Designing an antibody against an acidic face of peptide chain release factor 2

The surface this antibody covered was helical and crowded with aspartate and glutamate, with a few glutamines, serines and a valine among them. It belonged to peptide chain release factor 2 from Bacillota. Both the structures and the changes in binding were computed, and neither was checked by experiment.

The target sequence, possibly just one domain of the protein: MNKIRRKSLAEVKEQIEAIKDTLQELLDEEQEYLDNIPENMQSSERYEKAEEAVSALEDAVSSLEDAVDNIDTAIE

The starting antibody Fv: VH: QVQLVQSGAEVKKPGASVKVSCKASGYTFTKLRIHWVRQAPGQGLEWMGYINPKDGQAKYNEKFKGKATMTSDTSASTAYMELSSLRSDDTAVYYCARRKKPGARGLAYWGQGTTVTVSS VL: DIVMTQSPSTLSASVGDRVTITCKASQSINKYLAWYQQKPGKAPKLLISDATKLQSGVPSRFSGSGSGTEFTLTISSLQPDDFATYFCQQYYSSPWTFGQGTKLEIK

This is the structural model for those sequences.
């Protein structure tokens, strides 16, 4: 892999890390929403959808971490 | 009430393998990843990875790739970690743990630990 | 890997003392840090998540502060039950890493 391509991939990696940090903040907001739902409402559709959203956002963050790891492997 | 109950202590010889179980109860098993953490005698804690029972996918700390295999059996609500090609420096207590809720941070529920001793 | 460094490694204190344990990250981890207590032969117990969030059932004498690279755990008035080893842990990026531990001993 040439020097120019290594540099371009490093720049892509930085952009993904920034997006991941933003996504993590949105996940924190959804988690806070979930945490503020009263215990007596935790069988509700609202609660279930919030749980699903949090779980999906966790998976999205994990996928971005994997992408970063794969880019690191490529530019070794 | 959430519980993680692990299999009992194991004594193994170098070159053998061991499979540690972690039976979960008190929640929907597929909603949360099961993490594995080890602690060598007199040492600190090391995160080994997790298994996601929802889809059977595992994520490993690179240090333990090829050493550990993490799986789950949803019908038994049980997570497993198999250690292969055991060496004396694999001697440790192995914990399973999970977060409090989806997206919550930190490992709130822990198994009692499984001591694996590797000696010749 | 993000290295978590705790200080001190061992702390001797008396019942009623105010104790502070520090944890430094080798790079910014935002607020994504937990504190655990561990007694001999027992699993770790989560005390604090996200640097400052006290877990349910944990006494209010425990508190956490910090963000970025430097974090503290404070016990405002040490009780006999608090003699244990304390670990910090980052969950900002994989692999998750723990500090080496701080053993809190009776003076």
């Amino acid at each position: 892999m040439n020097k120019i391509r290594r540099k371009s991939l490093a720049e892509v990696k930085e952009q993904i890390e920034a997006i991941k940090d933003t996504l993590q903040e949105l996940l924190d907001e959804e988690q806070e929403y979930l945490d503020n739902i009263p215990e007596n409402m935790q069988s509700s559709e609202r609660y279930e959808k919030a749980e699903e959203a949090v779980s999906a956002l966790e998976d999205a963050v994990s996928s971005l971490e994997d992408a970063v790891d794969n880019i690191d492997t490529a530019i070794e | 009430q959430v519980q993680l109950v692990q299999s009992g202590a194991e004594v193994k010889k170098p070159g053998a393998s061991v499979k540690v179980s972690c039976k979960a109860s008190g929640y929907t098993f597929t909603k949360l990843r099961i993490h594995w953490v080890r602690q060598a005698p007199g040492q600190g804690l090391e995160w080994m990875g997790y298994i996601n029972p929802k889809d059977g996918q595992a994520k490993y700390n690179e240090k333990f790739k090829g050493k550990a295999t993490m799986t789950s059996d949803t019908s038994a609500s049980t997570a497993y970690m198999e250690l292969s090609s055991l060496r004396s420096d694999d001697t440790a207590v192995y914990y399973c743990a999970r977060r409090k809720k989806p997206g919550a941070r930190g490992l709130a529920y822990w198994g009692q630990g499984t001591t694996v001793t590797v000696s010749s | 890997d993000i290295v978590m460094t705790q200080s001190p490694s061992t702390l001797s204190a008396s019942v009623g003392d105010r104790v502070t344990i520090t944890c430094k990250a080798s790079q910014s981890i935002n607020k994504y840090l937990a504190w655990y207590q561990q007694k001999p032969g027992k699993a770790p117990k989560l005390l604090i998540s996200d640097a400052t969030k006290l877990q349910s059932g944990v006494p209010s004498r425990f508190s956490g502060s910090g963000s970025g690279t430097e974090f503290t755990l404070t016990i405002s008035s040490l009780q006999p039950d608090d003699f244990a080893t304390y670990f910090c842990q980052q969950y900002y990026s994989s692999p998750w890493t723990f500090g080496q531990g701080t053993k809190l001993e009776i003076k």

Numbering runs sequentially along each chain. At the start, heavy-chain Lys31 formed a salt bridge with target Glu51, Arg33 and Lys54 with Asp59, Lys59 with Glu65 and Asp66, Arg99 with Glu58, Lys101 with Asp35, and Arg105 with Asp28. Light-chain lysines and tyrosines added further contacts. A script made each variant from the best design so far, called the parent sequence.

Heavy-chain Arg33→Tyr/light-chain Tyr92→Trp was predicted to impair binding. Arg33 had paired with target Asp59, while Tyr92 had rested against target Asp21 and hydrogen-bonded to it. The variant gave up a charge and a hydroxyl there, but could not be placed reliably on the target, leaving its contacts unknown.

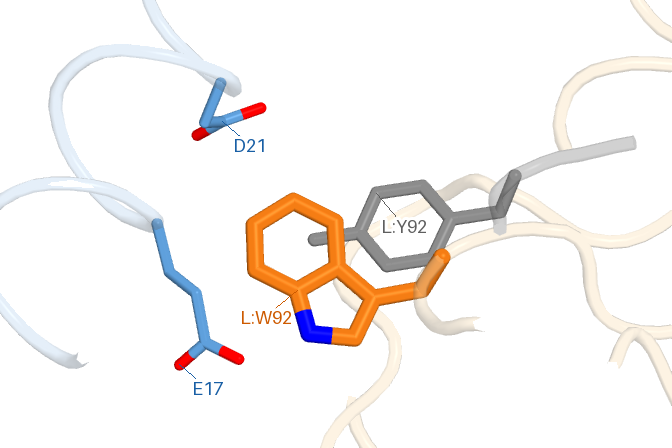
Light-chain Tyr92→Trp, with the old side chain in gray, the new one in orange, and target Glu17 and Asp21 in blue. Dashes in these pictures mark polar contacts in a single prediction; some don't hold up in repeat predictions, and the text doesn't count them.

With heavy-chain Gly103→Gln/Arg105→Ala, predicted binding was weaker. The glycine backbone had hydrogen-bonded to target Gln31 and Glu58, and the arginine had paired with Asp28. No dependable structure emerged, though alanine cannot form a salt bridge and glutamine may have crowded the loop.

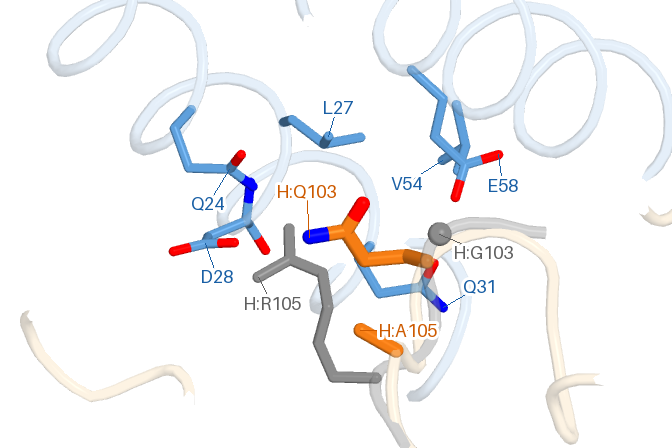
Heavy-chain Gly103→Gln/Arg105→Ala overlaid on the parent pose, near target Asp28, Gln31 and Glu58.

Heavy-chain Arg33→Tyr/Lys59→His was strongly disfavored by the calculation. The new geometry was uncertain, but tyrosine and a mostly neutral histidine would be poor substitutes for the positive charges facing target Asp59, Glu65 and Asp66.

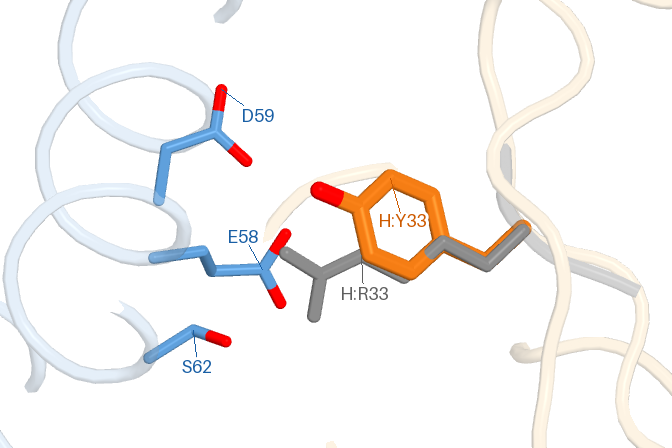
Heavy-chain Arg33→Tyr overlaid on the parent pose, near target Glu58, Asp59 and Ser62.

Light-chain Tyr32→Ser, on its own, weakened predicted binding. The tyrosine had lain against target Gln24 and Asp28 and hydrogen-bonded to the latter. Serine kept a hydroxyl but probably lacked the reach and surface of the ring, although its placement was unresolved.

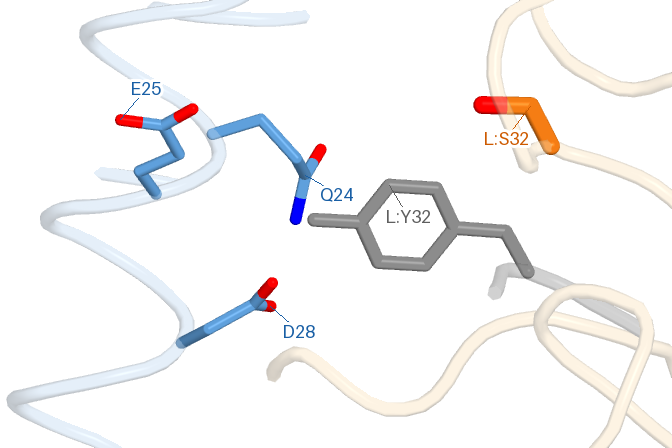
Light-chain Tyr32→Ser beside target Gln24, Glu25 and Asp28.

Heavy-chain Lys101→Tyr/light-chain Ser94→Tyr was predicted to impair binding. Lys101 had paired with target Asp35, whereas Ser94 had only grazed Glu65. Without a trustworthy model, either the lost charge or the added bulk could have been responsible.

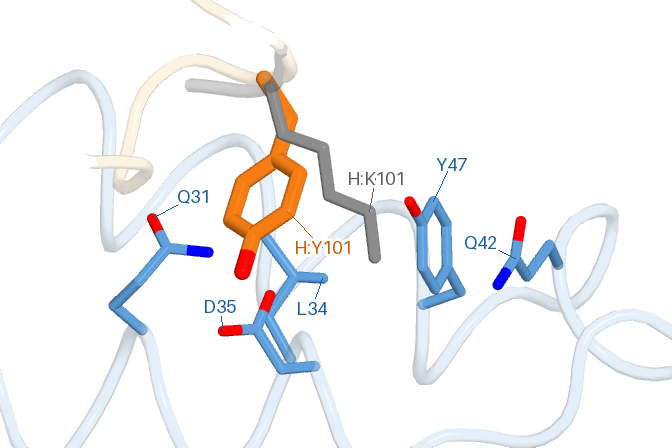
Heavy-chain Lys101→Tyr overlaid on the parent pose, near target Gln31, Leu34 and Asp35.

For heavy-chain Lys59→Asn/Ala104→Trp, predicted binding was weaker. Asparagine removed the charge serving target Glu65 and Asp66, and tryptophan put a large ring where the backbone had hydrogen-bonded to target Gln31. Where the new side chains settled was unclear.

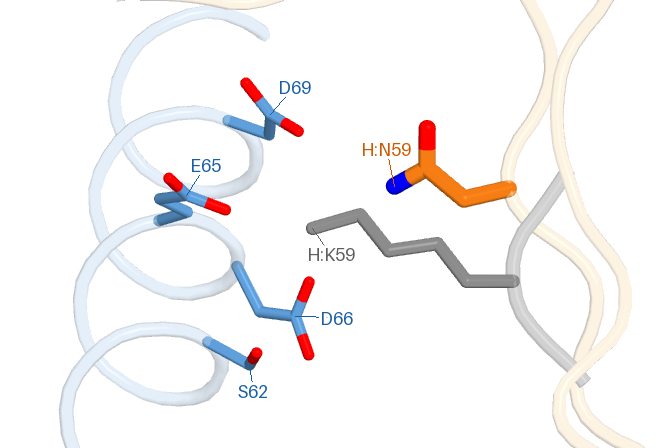
Heavy-chain Lys59→Asn with target Ser62, Glu65, Asp66 and Asp69.

Heavy-chain Arg33→Tyr/Lys59→Tyr made predicted binding much weaker, again without a reliable structure. Tyrosine can donate a hydrogen bond to a carboxylate, but that apparently could not replace the salt bridges to target Asp59, Glu65 and Asp66.

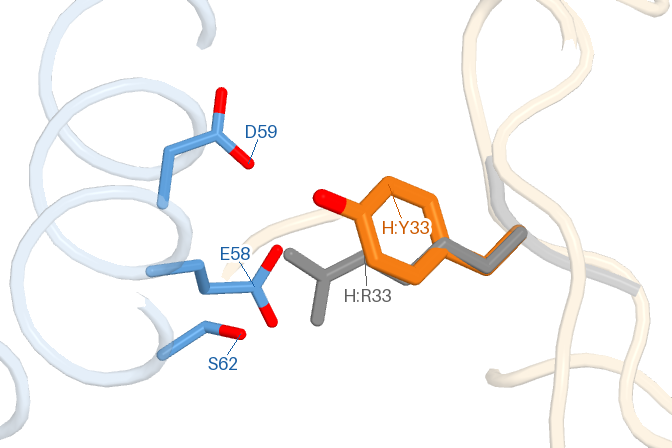
Heavy-chain Arg33→Tyr superimposed on the parent pose, beside target Glu58, Asp59 and Ser62.

Heavy-chain Lys100→Glu/Pro102→Val was predicted to improve binding, and this variant became the parent sequence. Position 100, in CDR-H3, made no lasting target contact before or after. Pro102 had only skimmed the target, whereas valine packed against Glu51, Val54 and Ser55. The backbone of light-chain Ser94 also gained a hydrogen bond to target Glu65. A branched hydrocarbon suits the small nonpolar patch around Val54, making valine the likelier contributor, though the edits were not separated.

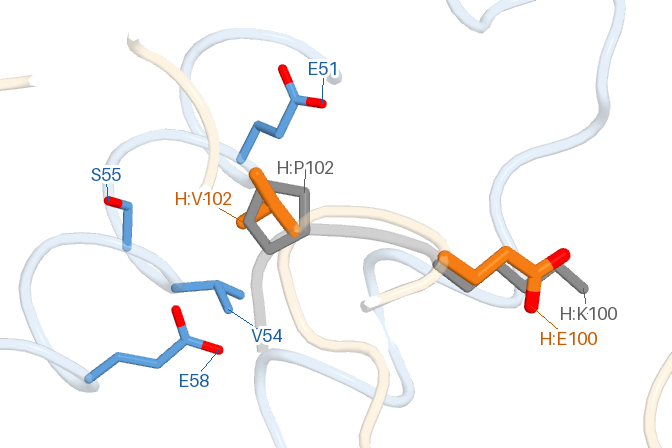
Heavy-chain Lys100→Glu/Pro102→Val with target Glu51, Val54, Ser55 and Glu58.

Light-chain Thr52→Ser left predicted binding essentially unchanged and was not kept. Neither residue touched the target consistently, and a new backbone hydrogen bond between light-chain Tyr92 and target Lys20 brought no evident benefit.

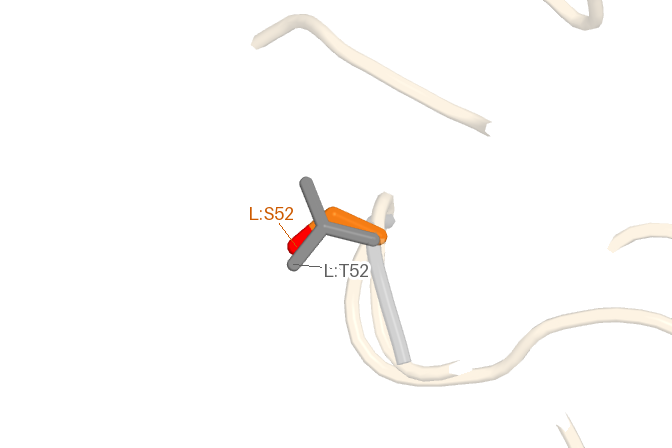
Light-chain Thr52→Ser, with no target residue near enough to draw.

Heavy-chain Arg99→Asn/Gly103→Val was predicted to impair binding severely. It removed the charge paired with target Glu58 and added a branched side chain where glycine had allowed a close backbone approach. Crowding was plausible, but the complex was too uncertain to show it.

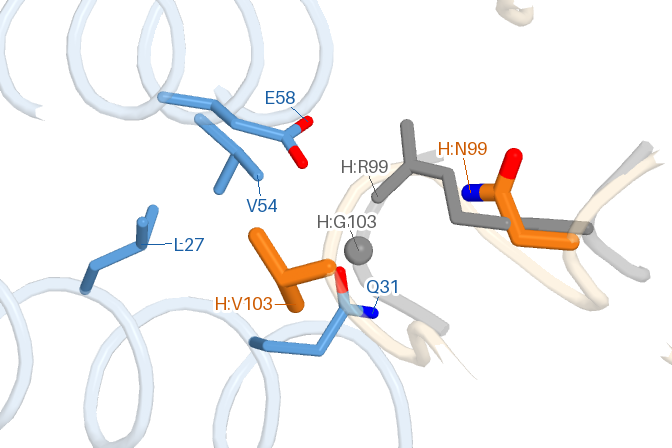
Heavy-chain Arg99→Asn/Gly103→Val with target Leu27, Gln31, Val54 and Glu58.

With heavy-chain Arg33→Leu/Gly103→Glu, predicted binding was far weaker. Leucine could not keep the salt bridge to target Asp59, and glutamate may have been repelled by target Glu58. No convincing arrangement was found.

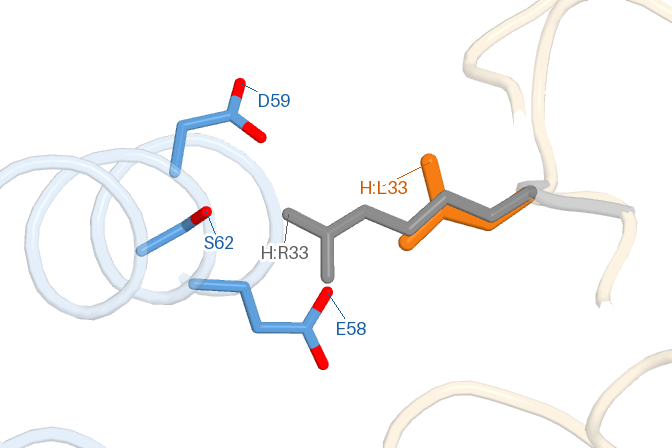
Heavy-chain Arg33→Leu overlaid on the parent pose, near target Glu58, Asp59 and Ser62.

Heavy-chain Arg99→Leu was favored by the calculation and joined the parent sequence. The salt bridge to target Glu58 gave way to a glancing contact, but heavy-chain Arg33 gained a hydrogen bond to target Ser62, and heavy-chain Val102 and Ala104 gained backbone hydrogen bonds to target Gln31. Removing the long arginine may have let neighboring residues settle better. That also cast suspicion on Gly103→Val in the earlier Arg99→Asn variant.

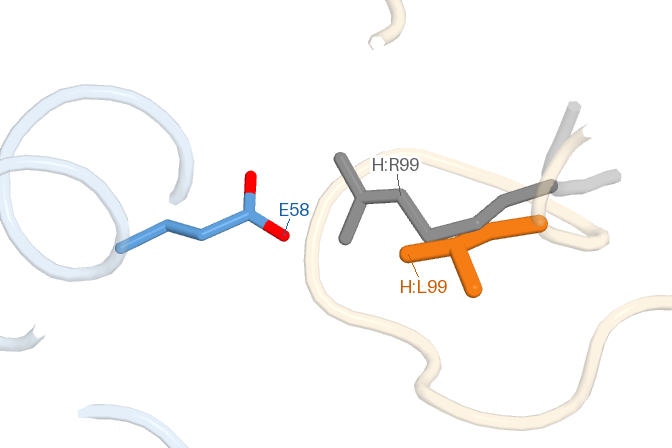
Heavy-chain Arg99→Leu beside target Glu58.

Heavy-chain Lys31→Ala/Arg33→Tyr greatly weakened predicted binding. In CDR-H1, Lys31 had paired with target Glu51, and Arg33 had engaged Asp59 and Ser62. The new contacts could not be established, but lost charge was again a likely cause.

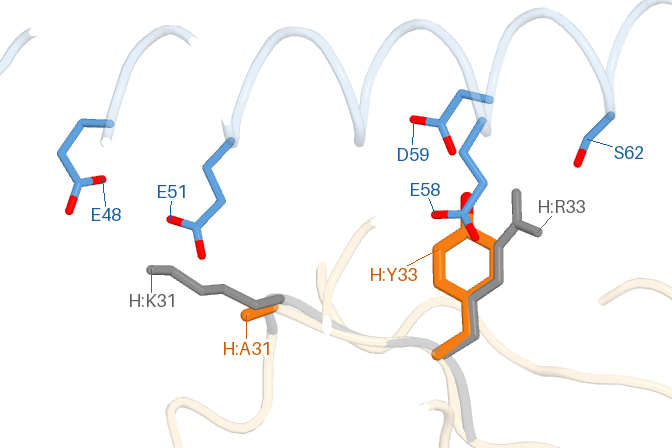
Heavy-chain Lys31→Ala/Arg33→Tyr overlaid on the parent pose, near target Glu51, Asp59 and Ser62.

Heavy-chain Val102→Pro/Ala104→Thr was strongly disfavored by the calculation. Proline packed only against target Val54, threonine merely brushed Gln31, and the backbone hydrogen bonds from these positions to Gln31 disappeared. So did the hydrogen bonds from heavy-chain Arg33 to target Ser62 and light-chain Ser94 to target Glu65. A salt bridge gained between light-chain Lys53 and target Asp35 did not compensate. This supported a role for valine, although threonine may have shared the blame.

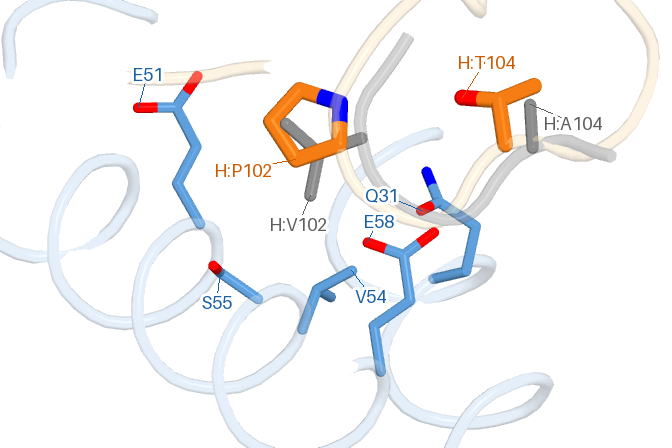
Heavy-chain Val102→Pro/Ala104→Thr with target Gln31, Glu51, Val54 and Ser55.

For heavy-chain Leu99→Gly/light-chain Ser94→Thr, predicted binding was stronger, and both edits were kept. Threonine retained the backbone hydrogen bond to target Glu65 and added a side-chain hydrogen bond and packing, as its hydroxyl and methyl groups allow. Glycine gave up leucine's faint contact with target Glu58. Heavy-chain Ala104 lost its bond to target Gln31, and heavy-chain Asp55 came near the like-charged target Asp59. Threonine offered the visible gain, but glycine could also have helped by freeing the loop.

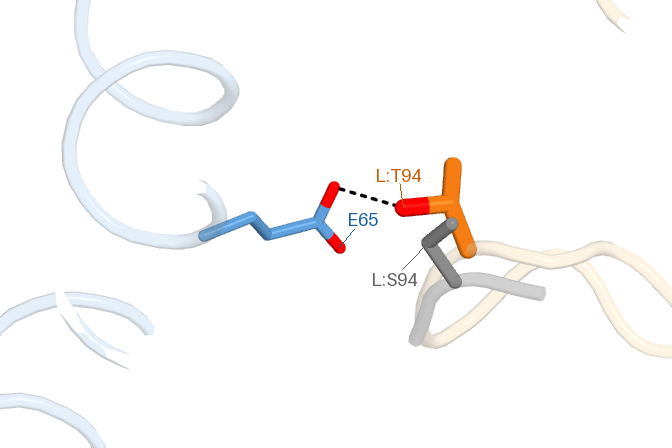
Light-chain Ser94→Thr beside target Glu65.

That variant was the best overall, carrying heavy-chain Arg99→Gly/Lys100→Glu/Pro102→Val and light-chain Ser94→Thr. Its predicted binding was far stronger than at the start, and its interface was modelled with moderate confidence.

The final sequence: VH: QVQLVQSGAEVKKPGASVKVSCKASGYTFTKLRIHWVRQAPGQGLEWMGYINPKDGQAKYNEKFKGKATMTSDTSASTAYMELSSLRSDDTAVYYCARGEKVGARGLAYWGQGTTVTVSS VL: DIVMTQSPSTLSASVGDRVTITCKASQSINKYLAWYQQKPGKAPKLLISDATKLQSGVPSRFSGSGSGTEFTLTISSLQPDDFATYFCQQYYSTPWTFGQGTKLEIK

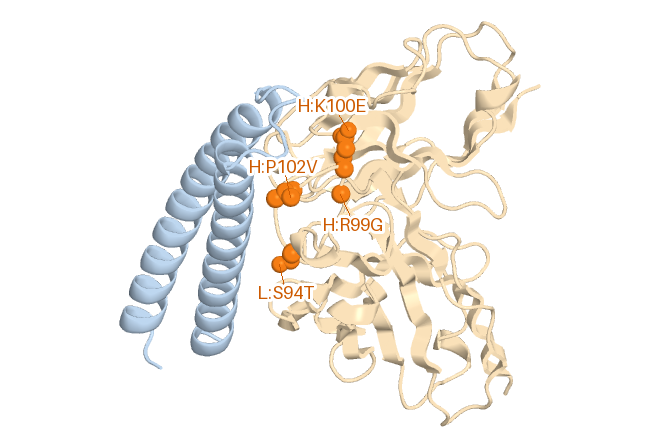
The final complex, with the target in pale blue, the antibody in pale orange, and side chains that differ from the start as orange spheres.

Against this target, the predictions favored positive side chains facing the acids: heavy-chain Lys31 at target Glu51, Arg33 and Lys54 at Asp59, Lys59 at Asp66, and Lys101 at Asp35, with Arg105 ending up hydrogen-bonded to Gln24. They also favored close packing, from light-chain tyrosines 32 and 92 against target Gln24, Asp28 and Asp21, a small branched hydrophobe at heavy-chain 102 over target Val54, and threonine at light-chain 94 against target Glu65.

The calculation disfavored shrinking light-chain Tyr32 to serine, along with variants that neutralized heavy-chain 31, 33, 59, 101 or 105 or enlarged heavy-chain 103 or 104, although that heavy-chain evidence came from paired edits. Not every salt bridge was worth keeping: at heavy-chain 99, predicted binding improved when arginine gave way to an uncharged leucine.